Side-chain swaps in a minibinder against a Chloroflexota peroxiredoxin

The target was a thioredoxin-dependent peroxiredoxin, a peroxide-reducing enzyme, from Chloroflexota. Its binding site combined a patch rich in lysine and arginine, a strand-loop-strand segment bearing methionine and tyrosines, and the start of a nearby helix.

Target sequence: MPVVGEKAPDFELANQDGQTVRLSDFRGKKVVLFAFPKAGTSGCTTQACGLRDEFPHIEGANAVVLGLSPDQPEDLKKWQTEENLPYDLLSDPEHTVLDAWGVWGEKSMYGKTYMGVIRSHWIIDEAGTVADAHIKVSPQKSVEFVRKFLAE

Starting binder, 84 residues: DKEEESVMQQMGIAGFELLMDKALYKASTREGFDQFLVDEEEEGVQEMSRSTGESVDDLRREFRELFQRSVEIMWRIFQRARAQ

Modelled complex:
Amino acid sequence: MPVVGEKAPDFELANQDGQTVRLSDFRGKKVVLFAFPKAGTSGCTTQACGLRDEFPHIEGANAVVLGLSPDQPEDLKKWQTEENLPYDLLSDPEHTVLDAWGVWGEKSMYGKTYMGVIRSHWIIDEAGTVADAHIKVSPQKSVEFVRKFLAE
Amino acid sequence: DKEEESVMQQMGIAGFELLMDKALYKASTREGFDQFLVDEEEEGVQEMSRSTGESVDDLRREFRELFQRSVEIMWRIFQRARAQ
């Protein structure tokens, strides 16, 4: 699990259009990377749309947004279109990157357990170093923390 | 209260606190709270089905039943959390 001050692990994943995206493609910009459980659900939509609504501020801070989930590119594309998300969504269906980032973990609902995504976000600086991290964060708090961090 | 402790135990303390925090942003009425819980259950259903291969319809039915048994208790706990 990457911590603040460490070099962010690089990755290579398909986006919603099937195009390869690497974290290292964004050197020179900050990256707001957010991990979410399932495209199209209420909590995920709150987080994603909150970041969309902040997108002019994020761009003004020399930053981009990348979403990360185990959803297939096709499902990510549908959600991106429906919610008018102006940024890439990255598909990690084998949860390899999610696991490397420490956010693929055990969850439970009504006593029944399963493996899933621990909602989180990171801000990675222009040199590829983790500058901020919030693990197990609510959708609204995630957006709030990103806004505050980038306003400093 | 034994019923409240049972519900909190099912959700886990850390998971339950996060759920209540989300509810504070979304729900001001009992009806809004109920809809918030339905939405949270659906996210869990979709994620669990993807992870385990279990049928979405089977999971929805199971969780709907558990929701009906626990929603009044969860609302009572939420109201107490809001008062603090």

All structures and binding changes here were computed from modelled interfaces rather than measured. Each swap was made in the current lead, the best binder so far, and was carried forward only where stated.

1. The E47Y variant was predicted to bind far less strongly than the starting design. Binder Glu47, on helix 3, had formed a salt bridge with target Lys107, hydrogen-bonded to Tyr114 and the Val117 backbone, and rested against Pro37. The tyrosine version could not be placed reliably, so its contacts were unknown. A bulky neutral ring probably could not replace that carboxylate network.

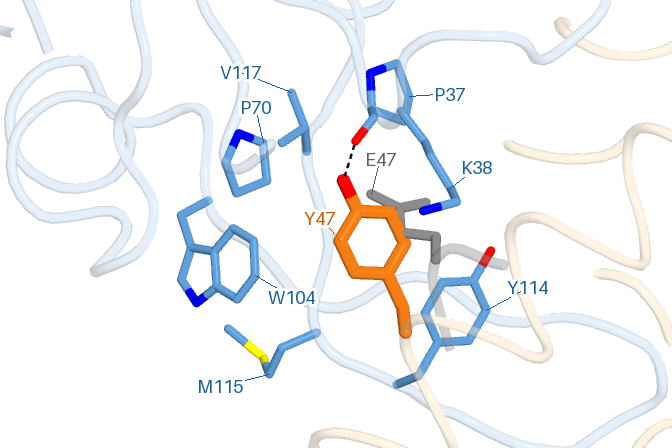
E47Y, with the old side chain in gray, the new one in orange and target residues, including Pro37, Tyr114 and Val117, in blue. Throughout, dashed lines are the polar contacts of just the one model drawn; some don't hold up in repeat predictions, and the text doesn't count them.

2. Following E43N, the binder was expected to hold the target far less tightly. Binder Glu43, a helical turn from Glu47, had paired with target Arg119, hydrogen-bonded to Thr41 and lain against Pro37. No trustworthy arrangement emerged with asparagine. It is both shorter and uncharged, so lost reach and lost charge may each have contributed.

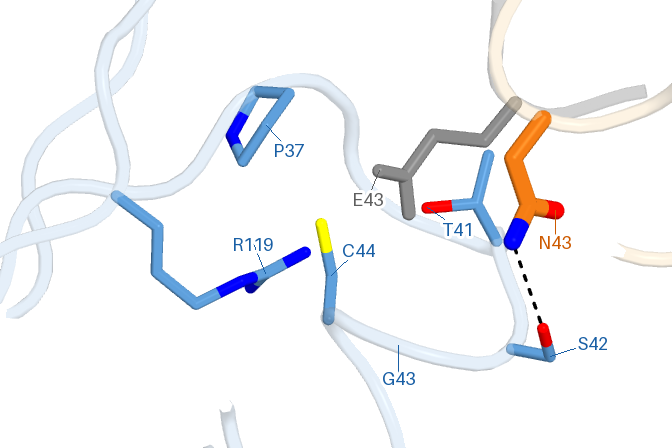
E43N among target Pro37, Thr41, Cys44 and Arg119.

3. Adding M11T made no real difference to predicted binding. On binder helix 1, Met11 had only grazed target Ser108 and Tyr110. Threonine settled against Tyr110, and binder Gln10 gained a main-chain hydrogen bond to that residue, but these additions brought no evident benefit.

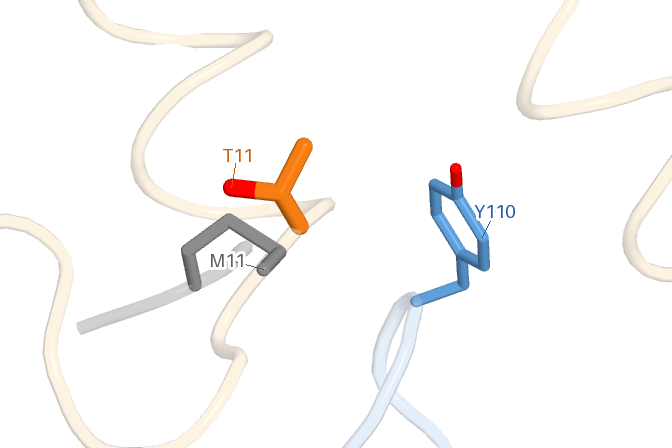
M11T beside target Tyr110.

4. The E17D variant bound about as strongly as the current lead in the model. Neither acid made lasting contact with the target from this helix 2 position, so shortening the side chain presumably had little to disturb.

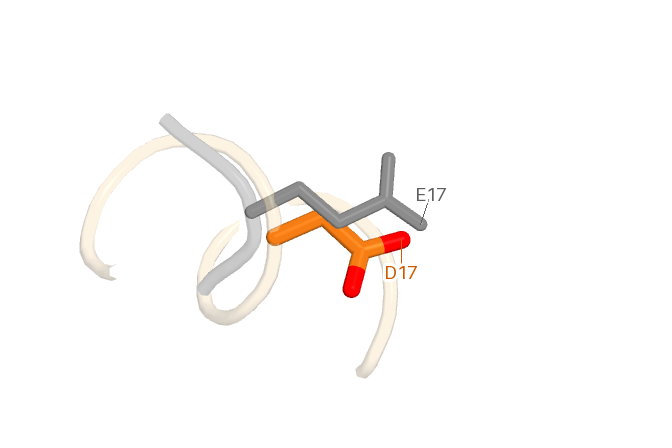
E17D, with no target residue near enough to draw.

5. After G44V, predicted binding stayed about as tight. Binder Gly44 had scarcely reached target Met109 and Tyr114, whereas valine packed against both. Binder Met11 and Glu62 also gained packing, while Glu47 lost its packing against target Lys107. There seemed to be room for a small hydrophobic group, but no net reward for it.

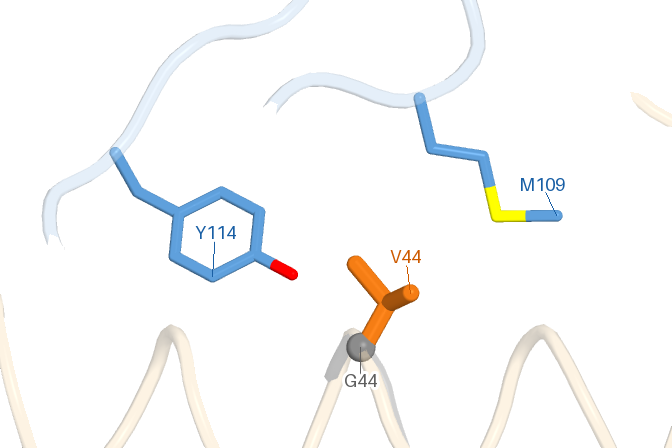
G44V next to target Met109 and Tyr114.

6. Introducing K26T left computed binding essentially unchanged. Binder Lys26, on helix 2, had hydrogen-bonded to target Thr46, while threonine merely brushed Gln140. The hydrogen bond from binder Glu41 to target Tyr110 also disappeared, suggesting that neither bond was essential.

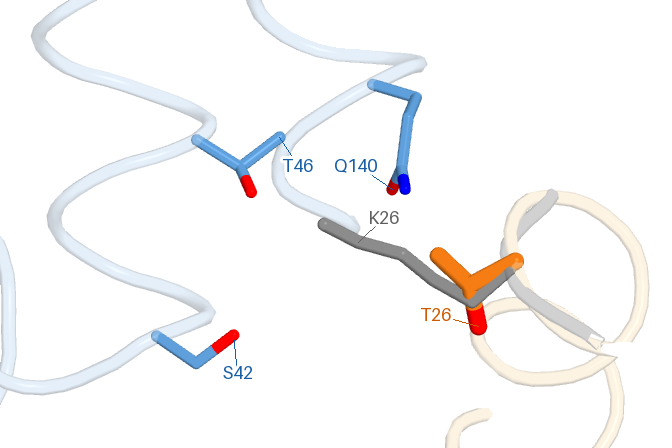
K26T with target Ser42, Thr46 and Gln140.

7. The E43Q variant was predicted to bind less strongly than the current lead. Glutamine kept the packing against target Pro37 and Thr41 and the hydrogen bond to Thr41, but lost the Arg119 salt bridge. Elsewhere, binder Glu41 lost its hydrogen bond to target Tyr110. Alongside the larger setback with asparagine, this suggested that length preserved the fit while charge added something an amide could not.

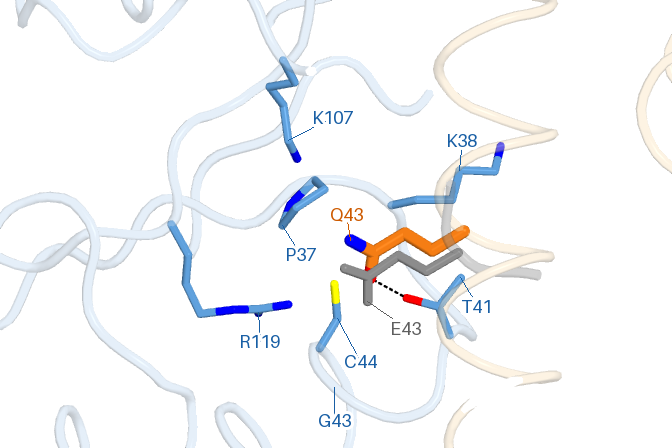
E43Q amid target Pro37, Thr41, Lys107 and Arg119.

8. With M8K, the binder was expected to hold on about as tightly as before. Neither methionine nor lysine engaged the target steadily from this spot on helix 1, which probably explained why the added charge was tolerated.

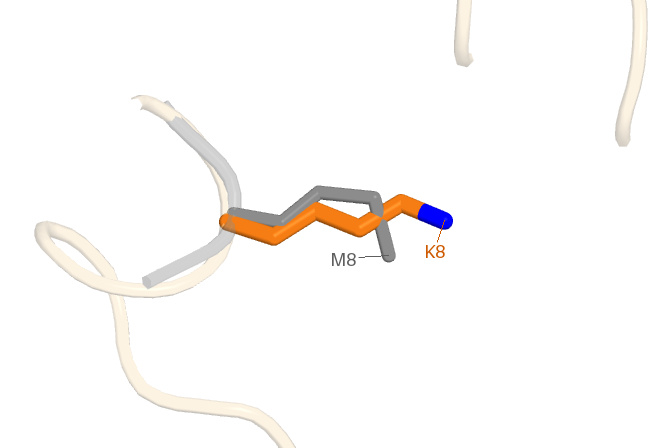
M8K, with no target residue within drawing distance.

9. Adding D57E had no appreciable effect on modelled binding. This helix 4 position had no persistent target contact with either acid, and the swap preserved the binder's charge.

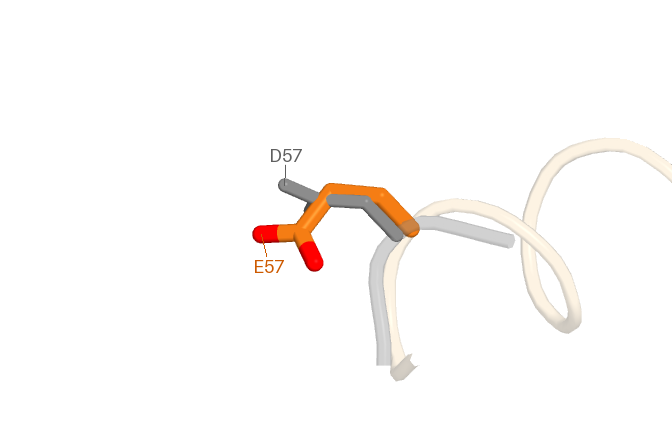
D57E, shown without target residues because none lay close enough.

10. The E54D variant roughly matched the current lead in predicted strength. Both acids formed a salt bridge from this binder loop to target Lys112, so the shorter one apparently sufficed. Binder Glu43 also traded packing against target Pro37 for hydrogen bonds to the Gly43 and Cys44 backbone.

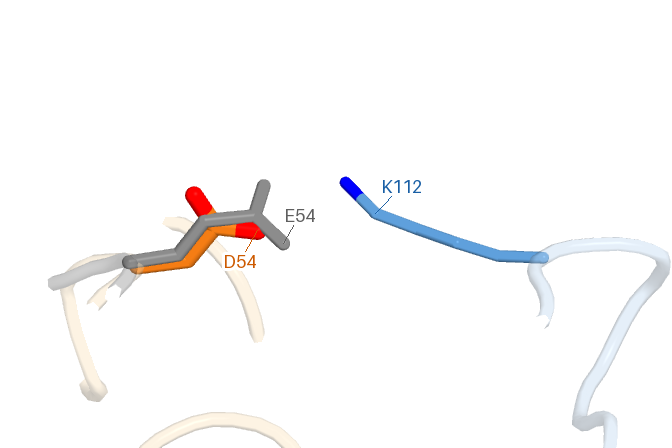
E54D alongside target Lys112.

11. Following R50K, the binder was predicted to bind less tightly. Binder Arg50, on helix 3, had hydrogen-bonded to the target's Pro37 backbone, leaned on Pro70 and paired with Asp71. Lysine kept none of these contacts and sat near the similarly charged target Lys38. Arginine's longer reach and broad guanidinium group probably mattered beyond its positive charge.

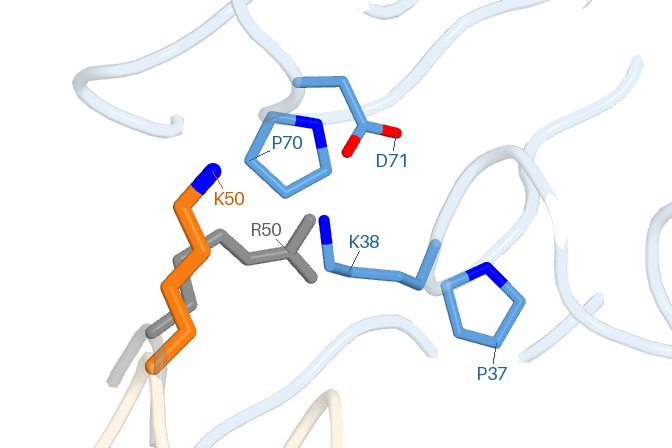
R50K surrounded by target Pro37, Lys38, Pro70 and Asp71.

12. Introducing D21E made predicted binding tighter, and this variant became the current lead. On binder helix 2, Asp21 had only skimmed target Ser138 and Lys141. Glutamate hydrogen-bonded to Ser138, probably thanks to its extra methylene. Binder Lys22 also no longer sat close to target Arg119, which may have eased repulsion.

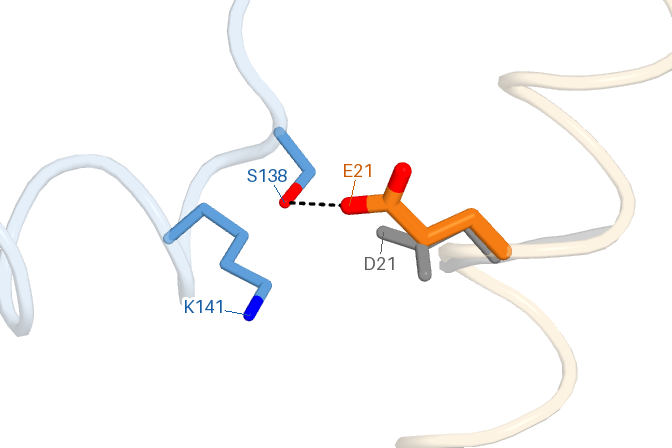
D21E near target Ser138 and Lys141.

13. The F67R variant bound more strongly than the current lead in the model, and the swap was kept. Binder Phe67, on helix 4, had hardly met target Tyr110, while arginine packed against it, plausibly helped by its length and flexibility. Other contacts shifted too: binder Glu43 gained a salt bridge to target Lys107 but lost its Thr41 hydrogen bond, and binder Met11 packed against target Met109. The benefit therefore may not have been purely local.

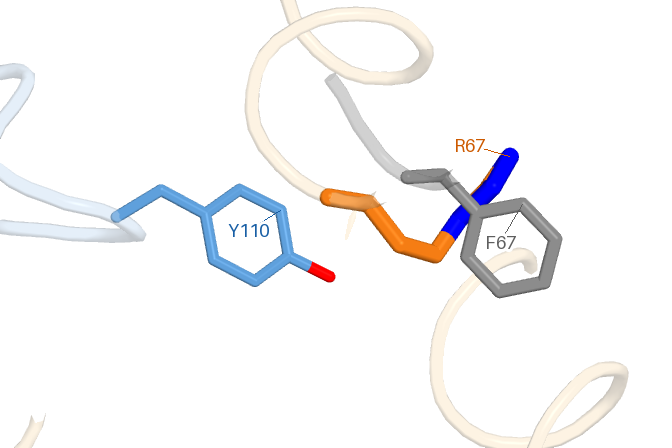
F67R beside target Tyr110.

14. After M11F, the binder was expected to grip more tightly, so this swap was carried forward too. Binder Met11 had by then rested on target Met109, and phenylalanine covered both Met109 and Tyr110. Binder Gln10 gained main-chain hydrogen bonds to target Tyr110 and Gly111. Since threonine had earlier brought the Tyr110 contacts without benefit, the ring's broader coverage or the Gly111 bond may have made the difference.

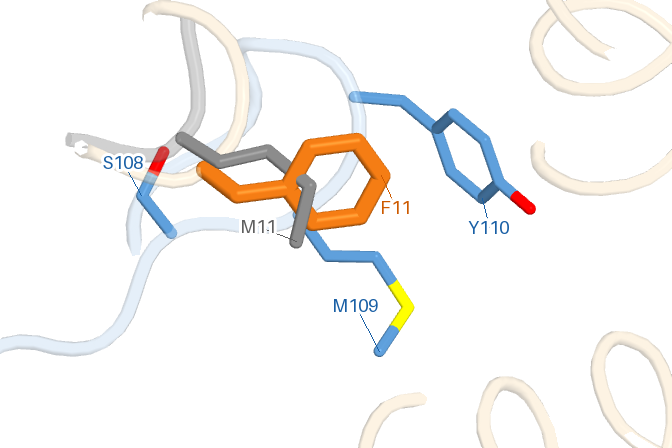
M11F with target Ser108, Met109 and Tyr110.

15. Adding E21Y made computed binding far weaker, and binder Glu21 stayed. Tyrosine lay against target Lys141 but gave up the Ser138 hydrogen bond. Binder Gln10 and Lys26 lost hydrogen bonds to target Tyr110 and Thr46, respectively, and binder Lys22 came away from target Pro139. Aspartate had seemed too short here, and tyrosine was perhaps bulky enough to unsettle the wider interface.

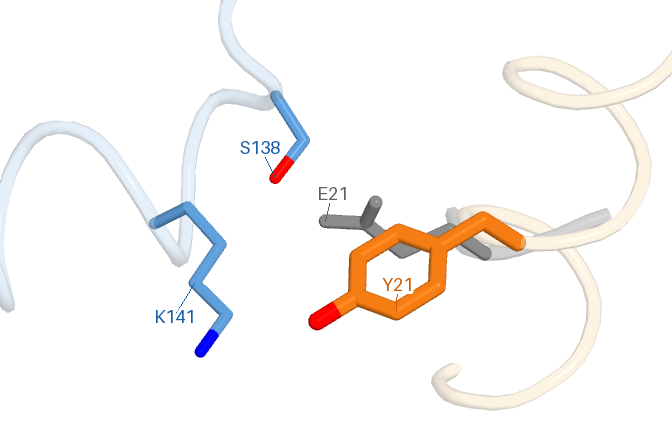
E21Y next to target Ser138 and Lys141.

16. The K26T variant, made this time from the updated lead, was predicted to bind about as strongly as that lead. The hydrogen bond to target Thr46 again gave way to a glancing contact with Gln140, while binder Gln46 gained packing against target Thr41. The lysine thus appeared dispensable in both backgrounds.

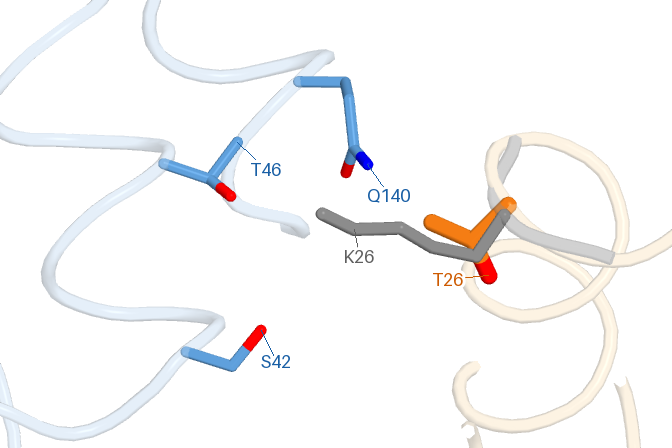
K26T near target Ser42, Thr46 and Gln140.

17. Following F63L, predicted binding was tighter, and the swap was kept. Binder Phe63, on helix 4, had packed against target Met109, Tyr110 and Lys112, which leucine touched only lightly. That reduced contact did not explain the gain. Binder Glu43 recovered its hydrogen bond to target Thr41, so the smaller side chain may have let the binder seat differently.

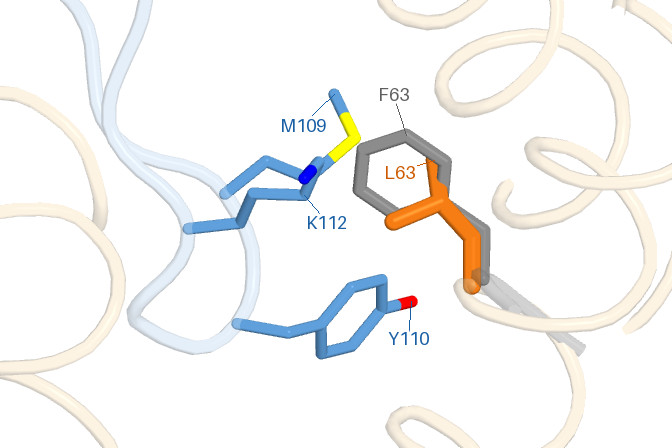
F63L among target Met109, Tyr110 and Lys112.

The best design overall combined D21E, F67R, M11F and F63L. It was predicted to bind far better than the start, with a confidently modelled interface.

Final binder: DKEEESVMQQFGIAGFELLMEKALYKASTREGFDQFLVDEEEEGVQEMSRSTGESVDDLRRELRELRQRSVEIMWRIFQRARAQ

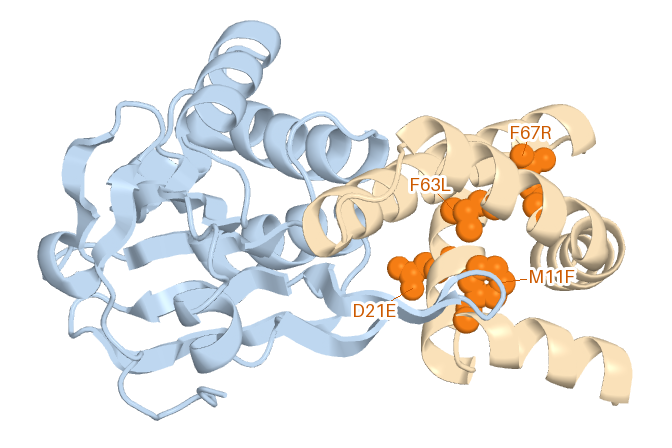
The whole final complex, with the target in pale blue, the binder in pale orange and side chains that differ from the start as orange spheres.

For this target, the predictions favored charged anchors on binder helix 3: Glu43 facing target Arg119 and Thr41, Glu47 facing target Lys107 and the Val117 backbone, and Arg50 facing target Asp71 and the Pro37 backbone. Around target Met109 and Tyr110, they preferred an aromatic ring at binder position 11, arginine at 67 and leucine over phenylalanine at 63. At binder position 21, they favored an acid long enough to reach target Ser138.

The swaps tried at binder positions 8, 17, 26, 44, 54 and 57 made little predicted difference. The changes to avoid, according to the model, were neutral amides at 43, lysine at 50 and tyrosine at 21 or 47, where the target appeared to need a particular combination of charge, reach and hydrogen bonding.